# Nanobody variants against Pseudovibrio AcrR

A lone tyrosine among several glutamates marks this acidic, largely helical site on AcrR, an HTH-type transcriptional regulator from Pseudovibrio. The binder is a nanobody (VHH). All structures and binding changes here are computed, and none is confirmed by experiment.

Target sequence: MLQGKQKRAQETRQRILVAATNLFNEGNFNAVSTESIAEQANVSKGTLFAHFGDKLGLFAEIGLKELKTCVDSCQEAAKSSPLNGRDLLNQSLMEILEYFENQPEFLRIFIDVAGWEKGIRAENFVNVAISIDTLFQSIVERGQQDKSIRPIDPKLGAVSVRAFMIHVAIGRVCGEYKDTQEQHAEVQKLLSLVL

Starting nanobody: QLQLVESGGGLVQAGGSLRLSCTASGFKYVAGWFRQGPGKEREFVASIRSASDITYYADSVKGRFTISRDNAKNTLYLQMNSLKSEDTAVYYCATQKTPAITGLSPGDYAYWGKGTRVTVSS

Numbering is sequential along each chain, with no antibody scheme. The tyrosine is target Tyr99, which initially meets binder Tyr29 and Pro99. Each round makes swaps in the current lead, the best nanobody so far.

1. The Ser52→Met variant looks, in prediction, like a worse binder than the starting design. Binder Ser52 rests against target Gln91 and Glu95 and hydrogen-bonds to the latter through both backbone and side chain. Methionine is longer and has no hydroxyl, so it may fit poorly, though the variant cannot be placed reliably. The start remains the current lead.

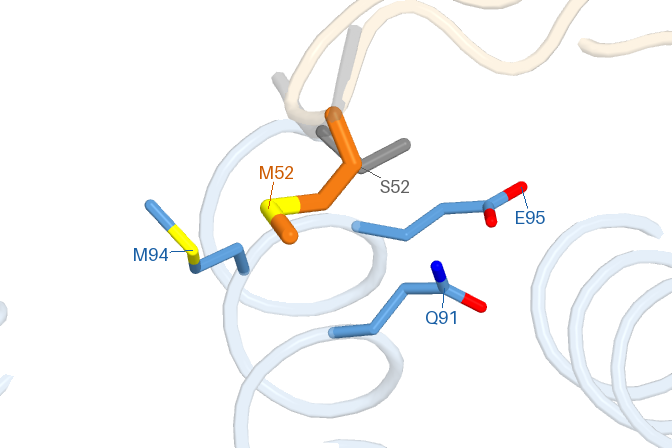
Ser52→Met beside target Gln91, Met94 and Glu95, with the old side chain gray, the new one orange and target residues blue. In every panel, a dashed line is a polar contact in that particular model; only those that persist from model to model count as bonds in the text.

2. Seemingly, the Lys28→Leu/Arg49→Tyr variant's predicted affinity is far lower than the current lead's. Binder Lys28 only grazes target Glu98 and Asn102, whereas Arg49 hydrogen-bonds to target Ser73 and forms a salt bridge with Glu95. Losing that charge pair is a plausible cause, but the swaps come together and yield no dependable structure.

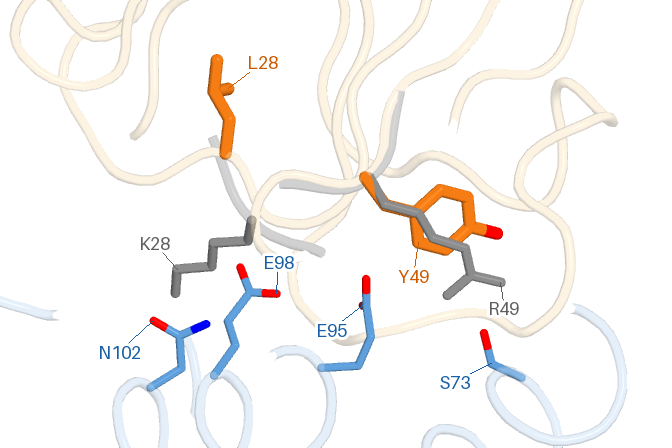
Lys28→Leu/Arg49→Tyr laid onto the earlier pose, with target Ser73, Glu95, Glu98 and Asn102.

3. Think of Ala51→Val/Pro99→Gln as a large downgrade to predicted binding. Binder Ala51 nestles against target Met94, Glu95 and Glu98, while Pro99 lies on target Glu66, Thr69, Cys70 and Tyr99. The new contacts are uncertain. Valine may crowd the first spot, or flexible, polar glutamine may be a poor substitute for the compact ring.

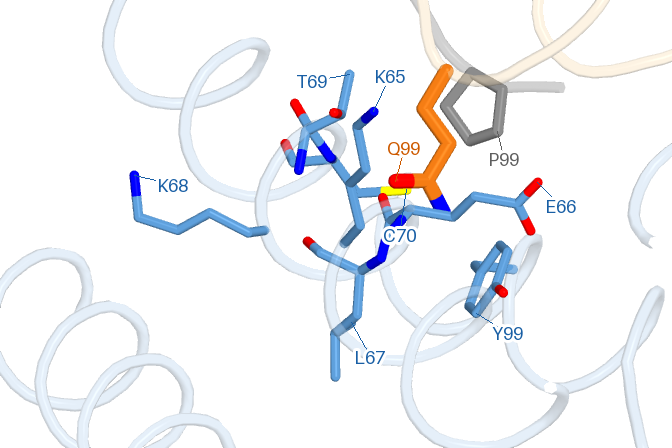
Pro99→Gln laid onto the earlier pose, near target Glu66, Thr69, Cys70 and Tyr99.

4. Due to Ile54→Asn, the modelled interaction is severely undermined. Binder Ile54 leans on target Gln91. Asparagine could in principle hydrogen-bond to a glutamine, yet no convincing arrangement emerges. The loss belongs to this swap alone, although the contacts do not explain its size.

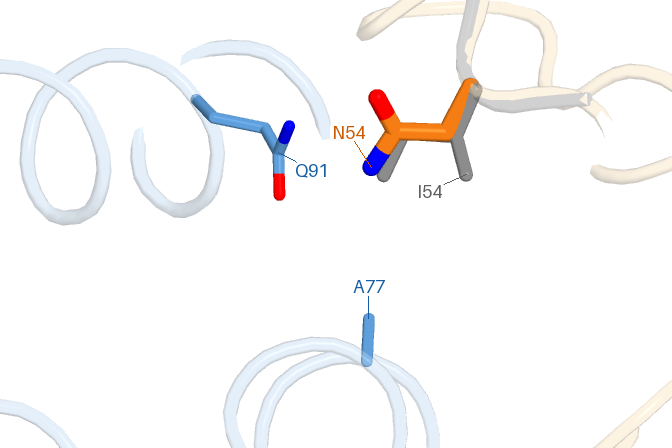
Ile54→Asn with target Ala77 and Gln91.

5. Following Tyr29→Asn/Arg49→His, the complex is predicted to be far less stable. Binder Tyr29 lies across target Glu98, Tyr99 and Asn102, with a backbone hydrogen bond to Glu98. Asparagine offers much less packing surface, and short, mostly neutral histidine is unlikely to replace arginine against target Glu95. With the geometry unresolved, either swap could be responsible.

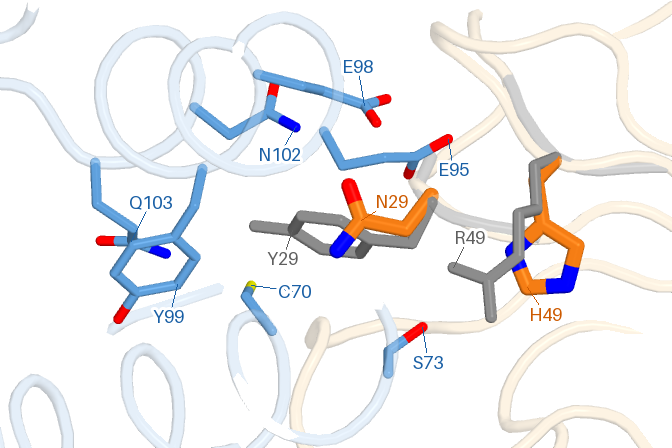
Tyr29→Asn/Arg49→His laid onto the earlier pose, near target Ser73, Glu95, Glu98, Tyr99 and Asn102.

6. The Ser52→Val/Thr102→Val variant looks like a much worse binder than the current lead in the computed comparison. Both swaps remove a hydroxyl: binder Ser52 uses its own to bond to target Glu95, while Thr102 merely brushes target Glu76. No trustworthy complex results. Round 1 casts suspicion on position 52 without clearing 102.

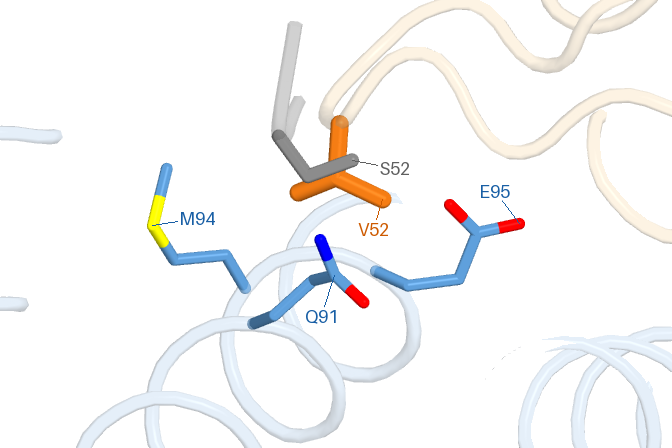
Ser52→Val with target Gln91, Met94 and Glu95.

7. The Ile54→Thr variant's computed affinity is, seemingly, far higher than the current lead's. Where isoleucine simply touches target Gln91, threonine hydrogen-bonds to it, and binder Thr102 now settles against target Glu76. Given the asparagine result, polarity alone is not enough; threonine may benefit from adding a hydroxyl while keeping isoleucine's branching near the backbone. This variant becomes the current lead.

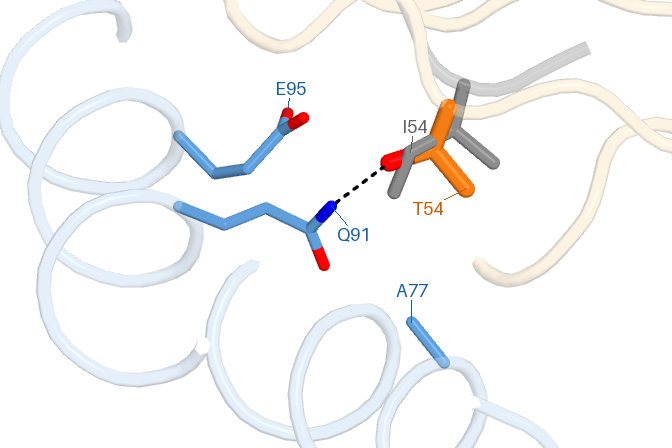
Ile54→Thr with target Ala77, Gln91 and Glu95.

8. Think of Ser52→His/Ala100→Leu as a steep downgrade to expected binding. In the current lead, Ser52 still touches target Gln91 and bonds to Glu95, while binder Ala100 just skims target Thr69 and Ser73. Both replacements add bulk close to the target's helices, so crowding is possible, but the variant's placement is too uncertain to show it.

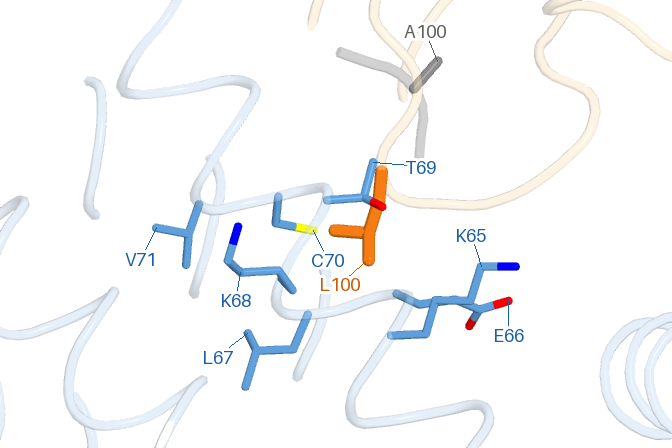
Ala100→Leu laid onto the earlier pose, along target Lys65 through Val71.

9. Due to Arg49→Ser/Ser52→Thr, the predicted interaction is badly undermined. Binder Arg49's links to target Ser73 and Glu95 disappear, as do Ser52's to Gln91 and Glu95, and the nanobody docks differently. Its Ser49 hydrogen-bonds to target Asp87, while its Thr52 bonds to target Asn84 and Asp87 and rests on Arg86. These new contacts apparently do not make up for the old ones.

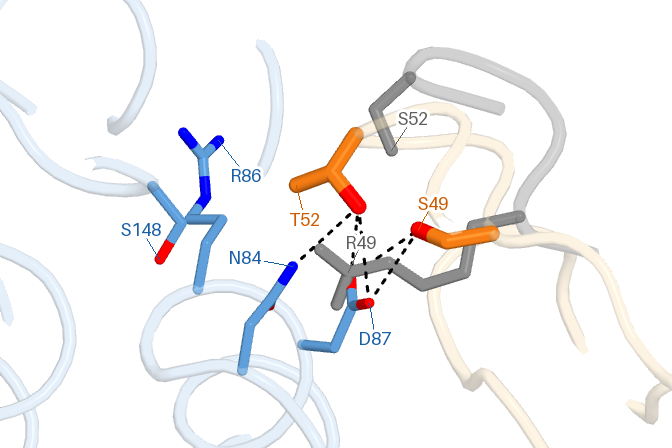
Arg49→Ser/Ser52→Thr, with the old binder laid onto the new pose, near target Asn84, Arg86 and Asp87.

10. Following Asp53→Gly/Ile101→Val, the modelled complex is more stable. Binder position 53 has no steady target contact before or after. Val101, like isoleucine, lies against target Asp72 and Glu76 and makes a backbone hydrogen bond to Ser73. The contacts therefore leave the gain unexplained, though shedding a negative charge near an acidic surface might help. Both swaps join Thr54 in the current lead.

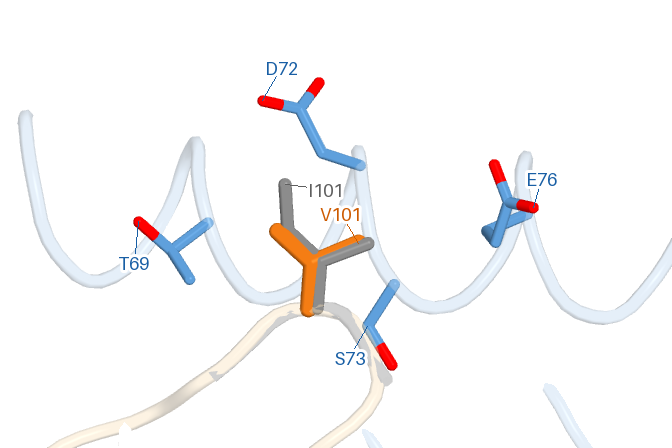
Ile101→Val with target Thr69, Asp72, Ser73 and Glu76.

11. The Ser50→Lys/Thr98→Leu variant is predicted to be a far worse binder than the current lead. Binder Ser50 hydrogen-bonds to target Glu98, and binder Thr98 sits against target Glu66. The variant finds no clear position. Lysine's charge suits the site, but its length may not, and leucine puts a larger, nonpolar group beside a carboxylate.

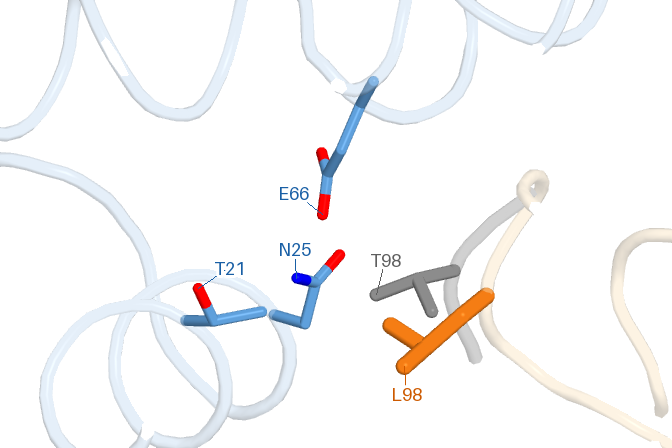
Thr98→Leu with target Thr21, Asn25 and Glu66.

12. Seemingly, the Arg49→Tyr/Val101→Leu variant's modelled affinity falls far below the current lead's. The nanobody shifts on the target. Its Tyr49 still touches target Glu95 but lacks arginine's hydrogen bond to Ser73. Its Leu101 keeps the backbone bond to target Ser73 but loses the packing against Asp72 and Glu76. Both positions give something up, so both may contribute.

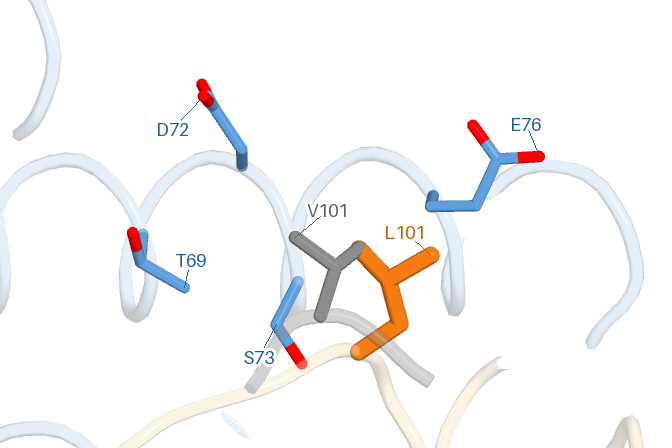
Val101→Leu with target Thr69, Asp72, Ser73 and Glu76.

13. Think of Ala51→Arg/Thr98→Tyr as a major downgrade to computed binding. Binder Ala51 fits against target Met94 and Glu98, and binder Thr98 against target Glu66. The much larger replacements leave no credible model of the complex. Limited room would agree with rounds 3 and 11, although neither position is changed alone.

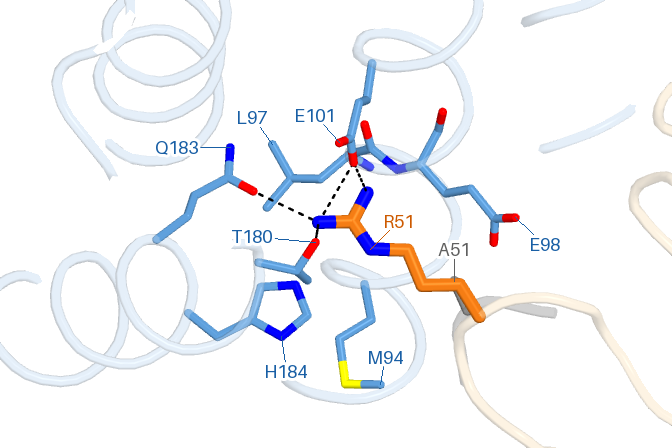
Ala51→Arg near target Met94, Leu97, Glu98 and Glu101.

14. Due to Arg49→Lys/Thr54→His, the predicted interaction is reinforced. The current lead's Arg49 bonds to target Ser73 but by now only packs against Glu95; lysine keeps the bond and restores the salt bridge. Binder His54 trades threonine's hydrogen bond to target Gln91 for packing against Ala77, and binder Ser52 loses its contacts with target Glu95. The charge pair, the new packing or both may outweigh those losses. Both swaps are carried forward.

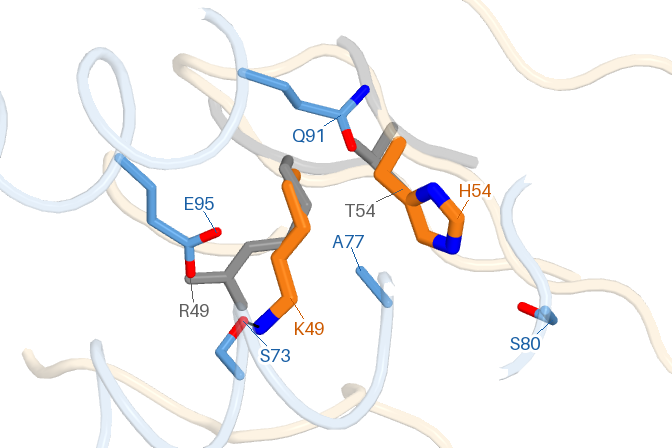
Arg49→Lys/Thr54→His with target Ser73, Ala77, Ser80, Gln91 and Glu95.

15. Following Ser50→Glu/Tyr56→Phe, the complex is expected to be much less stable. Binder Ser50 now scarcely reaches target Glu98, while binder Tyr56 hydrogen-bonds to the backbone of target Ala77. Glutamate would bring like charges together, and phenylalanine lacks tyrosine's hydroxyl. Either could hurt, and no reliable structure separates them. The current lead stands.

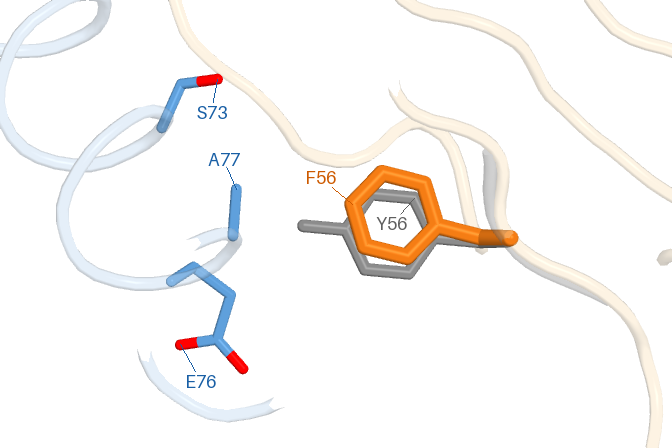
Tyr56→Phe laid onto the earlier pose, with target Ser73, Glu76 and Ala77.

The best design overall comes from round 14 and differs from the start by Arg49→Lys/Asp53→Gly/Ile54→His/Ile101→Val. It is predicted to bind far better than the start, with a confidently modelled interface.

Final nanobody: QLQLVESGGGLVQAGGSLRLSCTASGFKYVAGWFRQGPGKEREFVASIKSASGHTYYADSVKGRFTISRDNAKNTLYLQMNSLKSEDTAVYYCATQKTPAVTGLSPGDYAYWGKGTRVTVSS

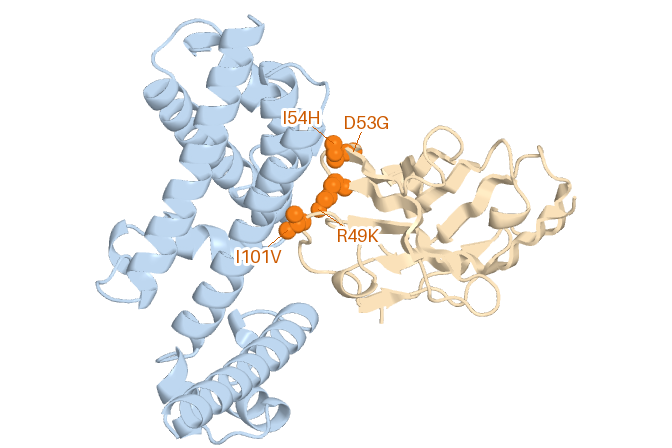
The whole final complex, with the target pale blue, the binder pale orange and side chains that differ from the start as orange spheres.

Against this target, the predictions favor a long, positive side chain at binder position 49, reaching target Ser73 and Glu95. They also favor retaining binder Tyr29 and Pro99, whose rings pack around target Tyr99, a valine or isoleucine at 101 against target Asp72 and Glu76, and Tyr56 for its bond to target Ala77. These preferences are inferred from paired swaps. At binder position 54, threonine helps on its own, bonding to target Gln91, and histidine works in company with Lys49.

Elsewhere the predictions favor small binder residues: serine at 50 and 52, alanine at 51 and 100, and threonine at 98 and 102. They weigh most directly against methionine at 52 and asparagine at 54, and more tentatively against removing the charge at 49, putting a long charged residue at 50, or adding bulk where small side chains already meet the helices.